Target, a response regulator receiver domain-containing protein from Albimonas: MTPIPLIALVDDDAPFLRAMESLMRALGWRAEGFSSAEGFLGSTARTEAACIVSDVQMPGMGGMELMRRLAAEGGGAPVILVTARTEARLDEEARAGGALCLLRKPVEPQALIDCVSRALDAA
Binder, the 87-residue starting minibinder: MSARELYREIRRLQRAIRRLIENNPGVDESAADFFNYAIREFIRARRRSRRRGDGEDDAAAFLRRFLVYFLSFYRIVQRLIERARRQ

Modelled complex:
């Protein structure tokens, strides 16, 4: 029996964070939310998470920098970026940085689930 | 579809989702929690749209995104019900 994967959710918007946790748990996954990238990096989820869903723009360290830090460590879990920003260049920046997906808010629930499923299968 | 028609369709879909959750106690309460958040976010987004004075095209575009959003969740709820039935 494979352990239930942990999905780490990083976003400074507390209502959105709680909602994403609820969605992941409803689908049978474990979920842990972090209000900052720094909080995530200081936690055991940094090494335990099978997938990381992060907002691009947050106070302090943003999602692009978080992704870069995790990539520098090697073998990190896949990163899915979410954003309220609309700039078209963000798609290429996310792809170039190694993000599995870039999703725009309001995030369609199935699109997030598809990206998370792909992240879990890529392992 | 006009913005008015899109709004009506979103509300009809929200009612259908609520009925599915209420009639199927095997669906985890986390799904209901997410649905309640989604409702609040739709209401908030609609208020912002009206404060901005969005024209018909901008209002319709925003409402289409939420229609897709709620349709997506409706399908997720249907799958959760089916999974619970098989167990």
């Amino acid at each position: 029996m494979t352990p239930i994967p942990l999905i780490a959710l990083v976003d400074d918007d507390a209502p959105f964070l709680r909602a994403m946790e609820s969605l992941m748990r409803a689908l049978g996954w474990r979920a842990e939310g972090f209000s900052s990238a720094e909080g995530f990096l200081g936690s055991t989820a940094r090494t335990e998470a099978a997938c990381i869903v992060s907002d691009v723009q947050m106070p302090g360290m943003g999602g692009m920098e978080l992704m870069r830090r995790l990539a520098a460590e090697g073998g990190g879990a896949p990163v899915i970026l979410v954003t309220a920003r609309t700039e078209a260049r963000l798609d290429e920046e996310a792809r170039a940085g190694g993000a599995l997906c870039l999703l725009r808010k309001p995030v369609e629930p199935q699109a997030l689930i598809d990206c998370v499923s792909r992240a879990l299968d890529a392992a | 579809m006009s913005a008015r028609e899109l709004y009506r369709e979103i509300r009809r879909l929200q009612r259908a989702i609520r009925r599915l959750i209420e009639n199927n106690p095997g669906v985890d309460e986390s799904a209901a929690d997410f649905f309640n958040y989604a409702i609040r976010e739709f209401i908030r987004a609609r208020r912002r749209s009206r404060r901005r004075g969005d024209g018909e095209d901008d209002a319709a575009a925003f409402l289409r995104r939420f229609l897709v959003y709620f349709l997506s969740f409706y399908r997720i709820v249907q799958r959760l019900i089916e999974r619970a039935r098989r167990q």

The binder used two of its helices to cover a mostly greasy patch of the target. On the target side, one helix supplied P15, F16, A19, M20, L23 and A26, with S22 among them. A nearby loop supplied P106, V107 and E108, and the residues after it, P109, Q110 and I113, began another helix.

In the starting binder, F34 in helix 2 lay against A19, M20, L23 and P109, with Y37 beside it on P15, F16 and A19 and S30 on S22 and A26. From helix 3, F66 and Y69 covered the prolines, V68 met E108, and I76 sat on P109 and I113. S72 hydrogen-bonded to the backbone of Q110, and R79 hydrogen-bonded to Q110 as well.

Structures and outcomes alike are computed, not measured: a model predicted each interface and scored the change in binding. Each mutant was compared with the incumbent, the best design so far, and replaced it only if the calculation favored the mutant.

**Trial 1: F66H**

This mutant exchanged the phenylalanine at binder position 66 for histidine, and it was strongly disfavored by the calculation. F66 had rested on the target's P106. With H66 the model could no longer place the binder confidently, so no new contact can be read. Histidine is more polar than phenylalanine, which may have suited the proline less. The incumbent stayed.

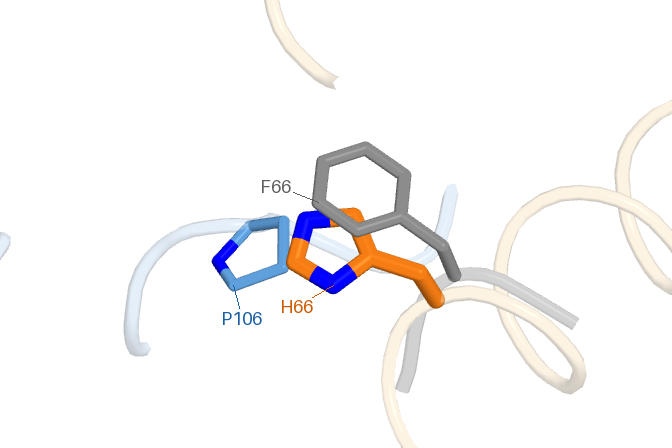
Close-up of F66H near target residue P106, with the old side chain gray, the new one orange and the target blue. Dashes in these pictures mark polar contacts in a single prediction; the description keeps to bonds found in a majority of the models.

**Trial 2: F34W/L80F**

Two helix 3 and helix 2 positions changed together here, and the calculation strongly disfavored the pair. F34 had covered A19, M20, L23 and P109, while L80 only grazed A26 and L27. The prediction lost a trustworthy pose. Both replacements added bulk, a possible cause, but the pair cannot show which one mattered. The incumbent was unchanged.

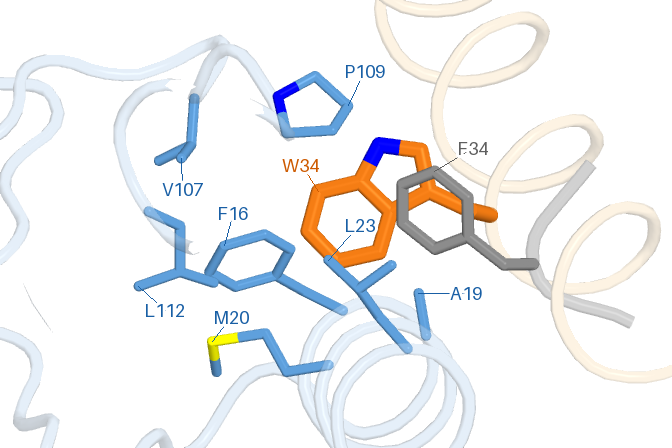
Close-up of F34W with target residues F16, A19, M20, L23, V107, P109 and L112.

**Trial 3: L80F**

Here L80F was made alone. The calculation strongly disfavored it, and the incumbent was kept. L80 sat at the edge of the interface, with only slight contact to A26 and L27, yet its replacement was enough to cost the model its confident pose. The larger aromatic ring may have crowded this edge.

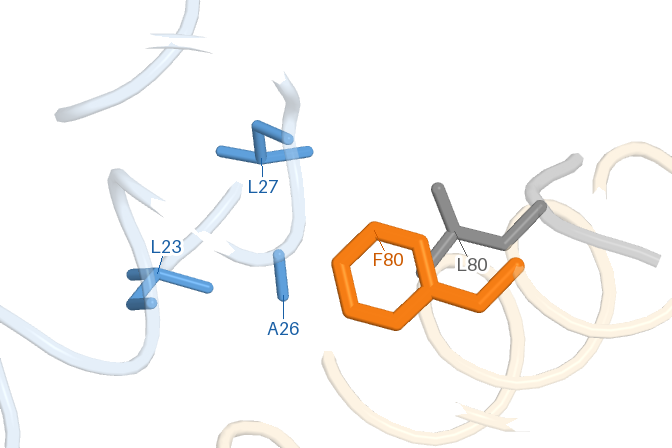
Close-up of L80F with target residues L23, A26 and L27.

**Trial 4: F34W/R64E**

This mutant joined F34W to a charge reversal at R64 in helix 3, and it was disfavored by the calculation. The pose held this time. W34 still lay against A19, L23 and P109 but no longer against M20, and S30 lost A26. Neither R64 nor E64 steadily touched the target. The weaker coverage of the greasy patch may explain the result, though the two replacements were not separated. The incumbent remained.

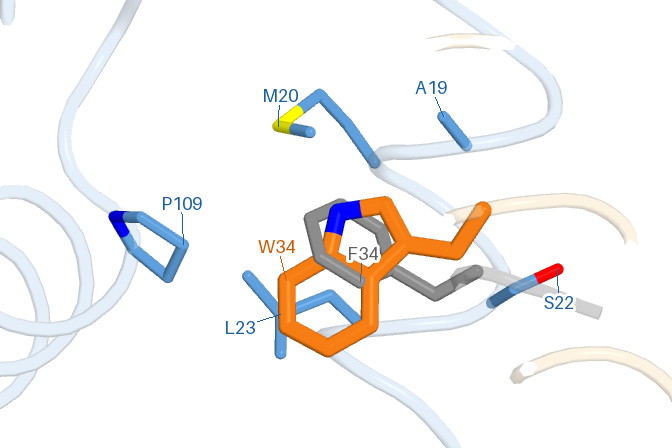
Close-up of F34W with target residues A19, M20, S22, L23 and P109.

**Trial 5: N36D**

Replacing N36 in helix 2 with aspartate made almost no difference: the mutant was neither favored nor disfavored by the calculation. Neither side chain had a steady contact with the target, which fits the flat outcome. The incumbent was retained.

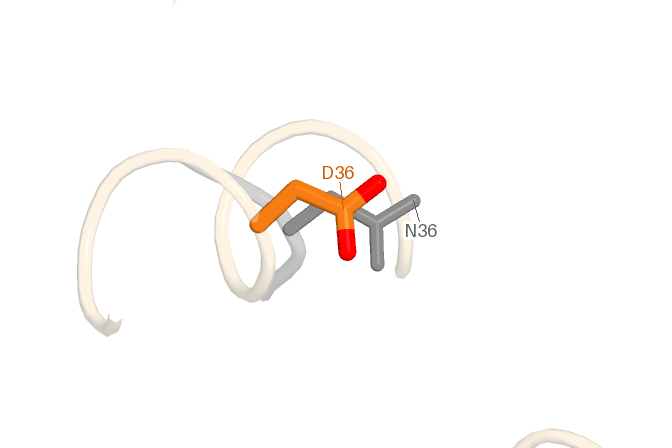
Close-up of N36D, where no target residue is close enough to be drawn.

**Trial 6: I76L**

Isoleucine and leucine are equally greasy and contain the same atoms, but the I76L mutant was strongly disfavored by the calculation. I76 had nestled against P109 and I113, and no dependable pose was found for L76. The difference in branching, and so in shape, may have mattered. The incumbent stood.

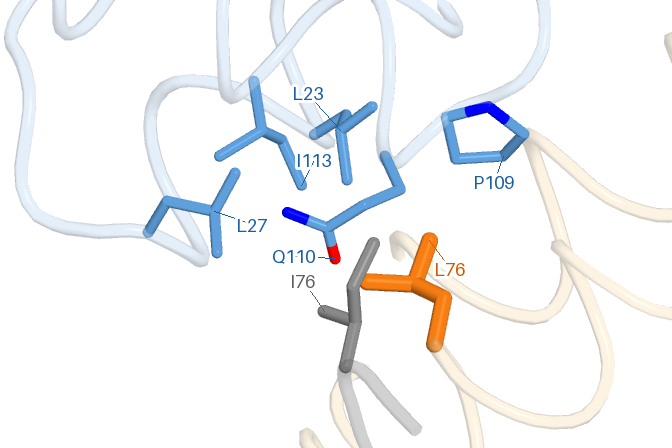
Close-up of I76L with target residues L23, L27, P109, Q110 and I113.

**Trial 7: Y69A/L80F**

This mutant cut Y69 back to alanine and repeated L80F. It was strongly disfavored by the calculation, again without a confident pose. Y69 had covered P106, V107 and P109, contacts that a small alanine could hardly match. But L80F had been just as strongly disfavored alone, so the pair says little about Y69A. The incumbent did not change.

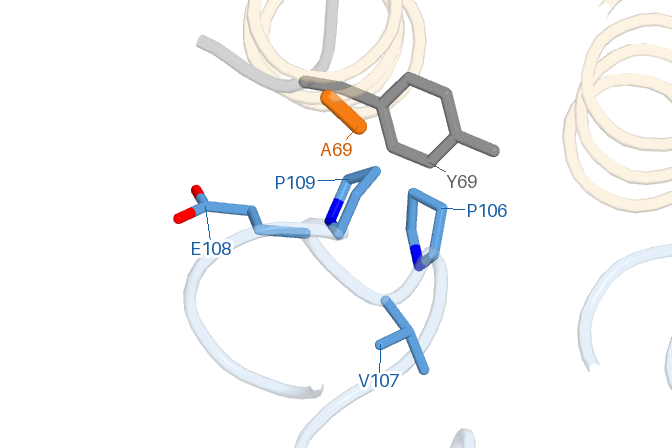
Close-up of Y69A with target residues P106, V107, E108 and P109.

**Trial 8: D33V/F66H**

With D33V in helix 2 and F66H in helix 3, the mutant was strongly disfavored by the calculation. D33 had made only marginal contact with S22, and F66 had sat on P106; neither new side chain could be placed reliably. F66H alone had met the same fate, so the contribution of D33V stays unknown. The incumbent was kept.

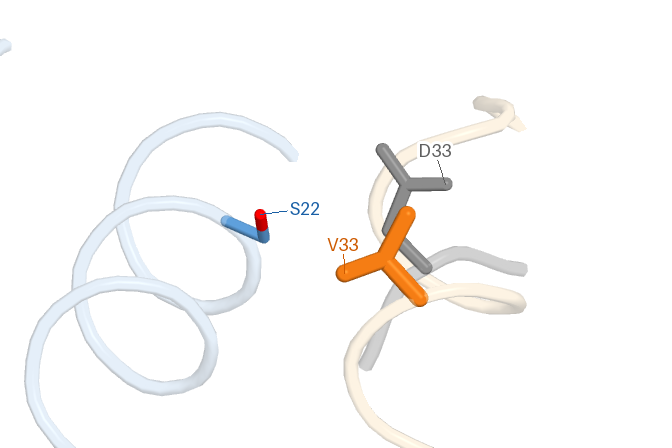
Close-up of D33V with target residue S22.

**Trial 9: F73L**

F73L replaced an aromatic side chain in helix 3 with a smaller greasy one, and the calculation disfavored it. F73 had only lightly touched L23 and P109, and the model was unsure where L73 would go. Leucine may simply have filled less of the space. The incumbent held its place.

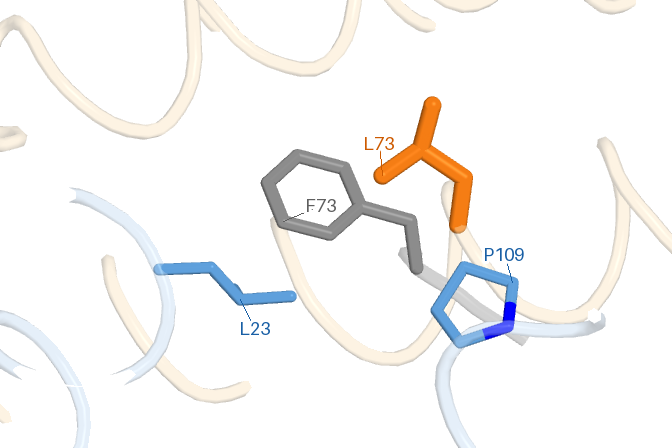
Close-up of F73L with target residues L23 and P109.

**Trial 10: R65A**

Cutting R65 back to alanine was strongly favored by the calculation, and this mutant became the incumbent. R65 had only brushed P106, and A65 made no steady contact at all. Arginine's charge had no partner in an uncharged proline, so its removal may have cost little. The contacts do not explain why the predicted gain was so large.

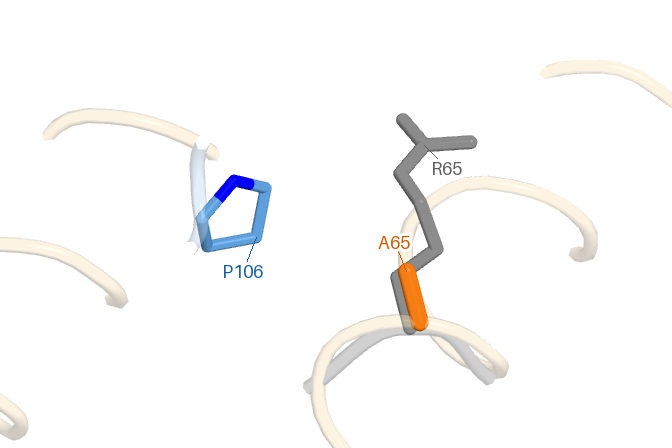
Close-up of R65A with target residue P106.

**Trial 11: F34W/L80F**

The pair from trial 2 was now made on the R65A background, and once more it was strongly disfavored by the calculation. F34 had kept its contacts with A19, M20, L23 and P109, and L80 now lay more firmly on A26. Neither new ring received a confident position. Added bulk at L80 remains a plausible cause, given its result alone. The R65A incumbent stayed.

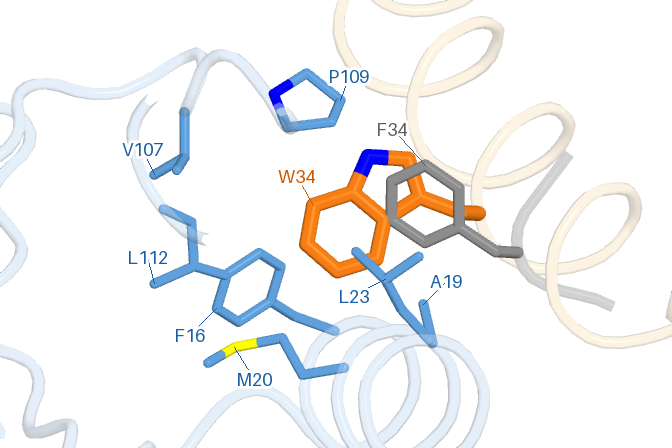
Close-up of F34W with target residues F16, A19, M20, L23, V107, P109 and L112.

**Trial 12: R8E/F34W**

This mutant paired F34W with a charge reversal in helix 1, and it was strongly disfavored by the calculation. R8 had no steady contact with the target, whereas F34 sat in the middle of the greasy patch. The pose was lost, and nothing in the contacts tells the two replacements apart. The incumbent was unchanged.

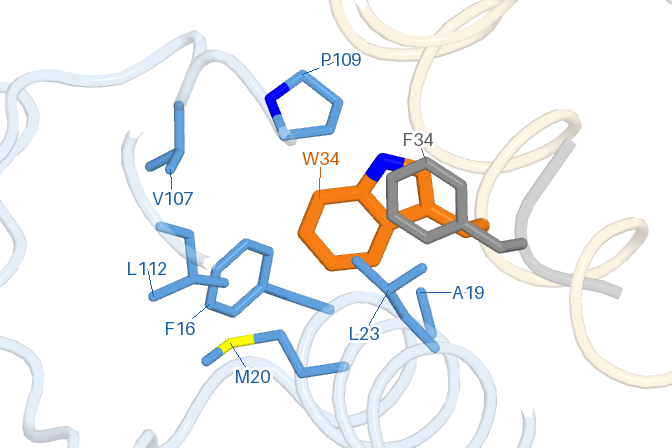
Close-up of F34W with target residues F16, A19, M20, L23, V107, P109 and L112.

**Trial 13: I76L/R79L**

Two neighboring helix 3 positions became leucine, and the mutant was strongly disfavored by the calculation. I76 had covered P109 and I113, and R79 had hydrogen-bonded to Q110. A leucine side chain cannot form such a bond, which may have added to the harm, but I76L had already been strongly disfavored alone. The incumbent remained.

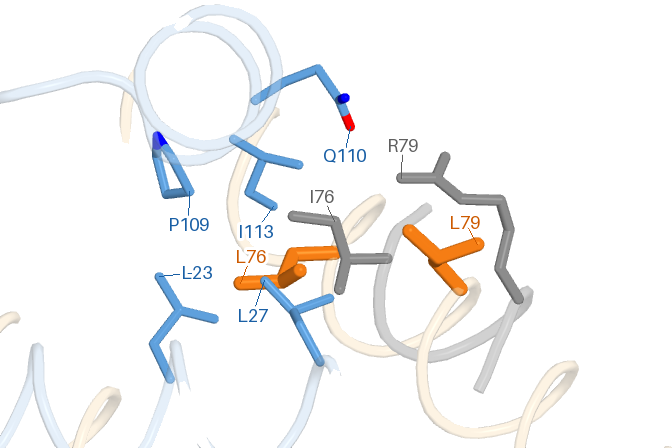
Close-up of I76L/R79L with target residues L23, L27, P109, Q110 and I113.

**Trial 14: F66H/V68R/Y69A**

Three replacements along helix 3 were made together, and the mutant was favored by the calculation, becoming the incumbent. H66 kept the contact with P106. R68 stayed against E108 and added a salt bridge, while A69 retained only faint contacts where Y69 had covered P106, V107 and P109. A65 now reached P106, and F73 reached P109. The pairing of opposite charges at E108 is a likely contributor, but no single replacement can take the credit.

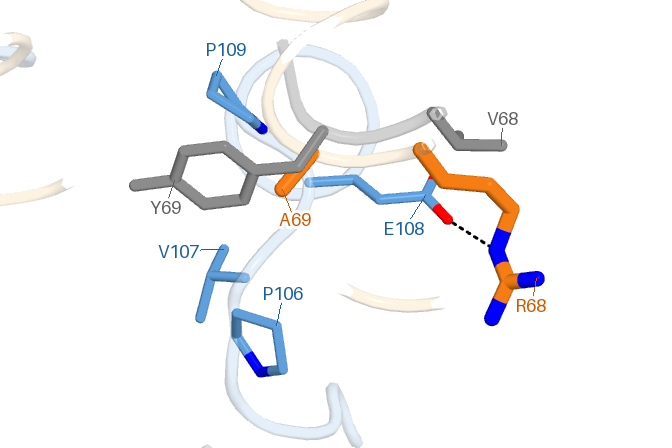
Close-up of Y69A/V68R with target residues P106, V107, E108 and P109.

**Trial 15: S30D/S72T/R79E**

This triple mutant was strongly disfavored by the calculation. D30 touched S22 and R25 instead of S22 and A26. T72 hydrogen-bonded to E108 rather than to the backbone of Q110, and E79 lost the bond to Q110. Elsewhere, the R68 salt bridge with E108 disappeared, as did the contacts of A65 and F73 with the prolines. A69 gained P109 and I76 gained L27, but the lost polar links may have outweighed them. The incumbent stayed, and the three effects remain unseparated.

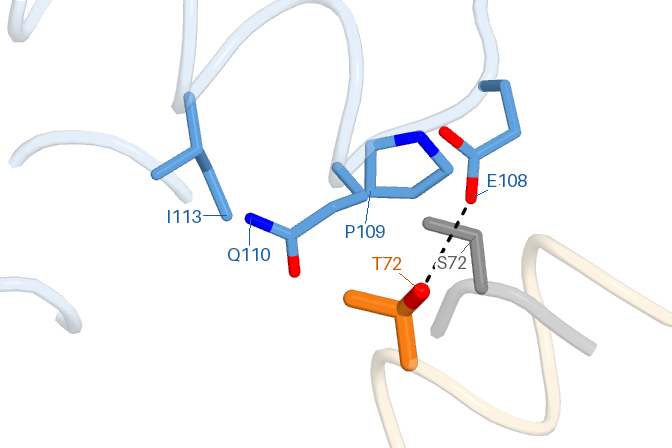
Close-up of S72T with target residues E108, P109, Q110 and I113.

**Trial 16: S30L/F34W**

With S30L and F34W together in helix 2, the mutant was favored by the calculation and became the incumbent. L30 kept S22 and A26, now with a larger, greasier side chain. W34 held all of F34's contacts and added F16. D33 gained contact and a hydrogen bond with S22, although E41 now sat near the like-charged D13. Greater greasy coverage may explain the gain, but the pair does not show how it was shared.

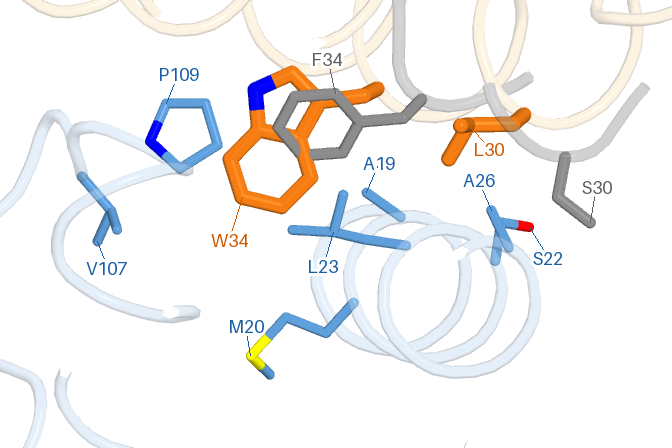
Close-up of F34W/S30L with target residues A19, M20, S22, L23, A26, V107 and P109.

**Trial 17: L71Q**

Replacing L71 in helix 3 with glutamine left the mutant about level with the incumbent, neither favored nor disfavored by the calculation. Position 71 had no steady target contact before or after. R83 did gain a hydrogen bond to the backbone of A26, but no overall benefit was predicted. The incumbent was kept.

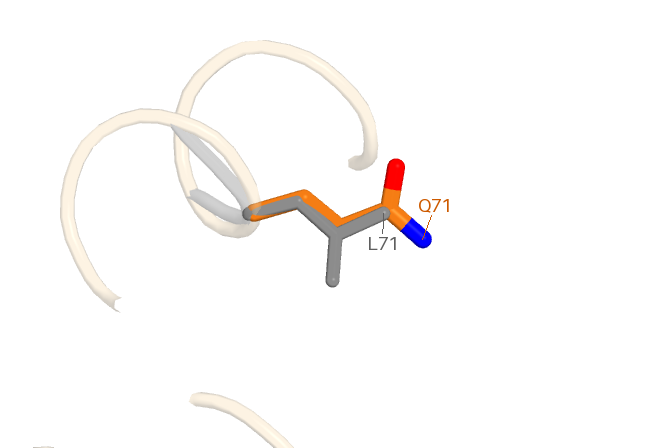
Close-up of L71Q, where no target residue is close enough to be drawn.

**Trial 18: G55P/I76L**

This mutant combined a loop replacement, G55P, with I76L, and the calculation scored it about even with the incumbent, which stayed. Position 55 did not touch the target. I76 had covered P109, Q110 and I113, and L76 kept only I113. On this background a confident pose survived, perhaps because greasy contact with I113 was preserved.

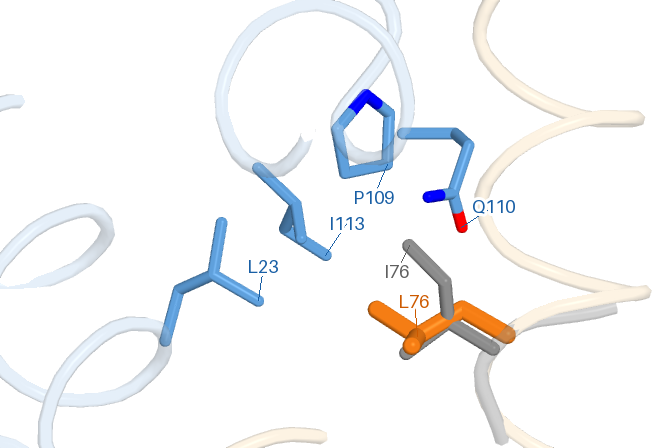
Close-up of I76L with target residues L23, P109, Q110 and I113.

**Trial 19: Y37K/S72L/I76L**

Three contact positions changed at once, and the mutant was strongly disfavored by the calculation. Y37 had covered P15, F16 and A19, S72 had bonded to the backbone of Q110, and I76 had lain on P109, Q110 and I113. No confident pose remained. K37 put a charge against a largely greasy surface, and L72 could not form its side-chain hydrogen bond; either may have contributed. The incumbent stood.

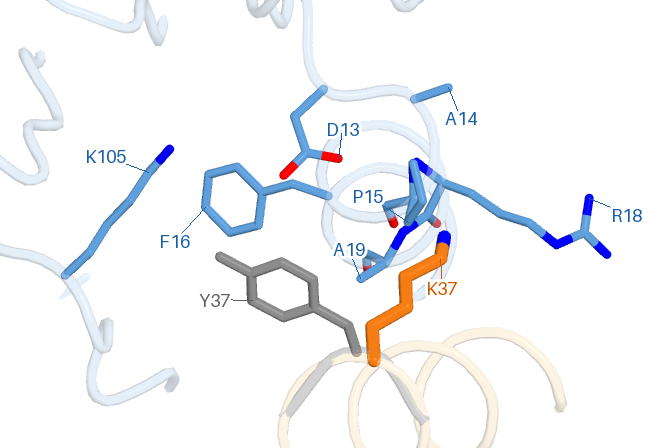
Close-up of Y37K, laid onto the earlier design's pose, with target residues D13, A14, P15, F16, R18, A19 and K105.

**The final design**

The trial 16 mutant was the overall best, strongly favored by the calculation over the starting binder. It carried S30L, F34W, R65A, F66H, V68R and Y69A: MSARELYREIRRLQRAIRRLIENNPGVDELAADWFNYAIREFIRARRRSRRRGDGEDDAAAFLRAHLRAFLSFYRIVQRLIERARRQ

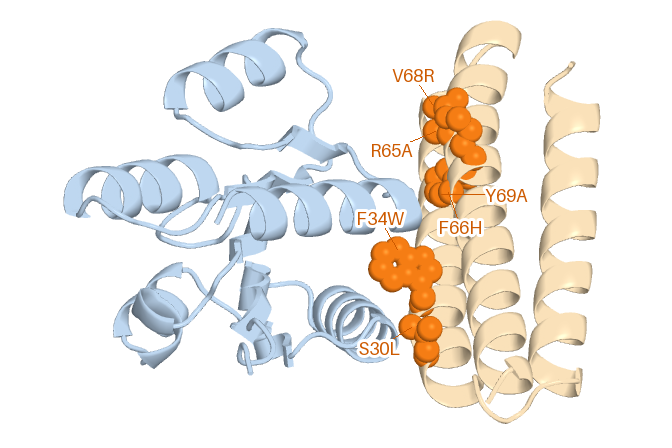
The whole final complex, with the target pale blue, the binder pale orange and the side chains that differ from the start shown as orange spheres.

**What this target wants from a binder**

The predictions favor a broad greasy face on helix 2. Position 34 needs a large aromatic side chain over A19, M20, L23 and P109, but tryptophan was favored only alongside S30L, on the later background. Leucine at 30 suited S22 and A26 in that same pair. Y37 is best kept aromatic against P15, F16 and A19, though its only replacement came in a triple mutant.

On helix 3, a small residue at 65 is the clearest single lesson. An arginine at 68 suits the negative charge of E108, with the caution that it arrived together with F66H and Y69A. Histidine at 66 was disfavored alone and accepted only in that later company. S72 and R79 are worth keeping for their polar links to Q110, although neither was tested alone. Position 76 should stay greasy; isoleucine is the safer choice, since leucine at best drew level. F73 is better left aromatic.

The predictions advise against phenylalanine at 80, which failed to help in any setting. They also give reason to be wary of acidic side chains near E108 and D13, and of trusting a replacement's result on one background to hold on another.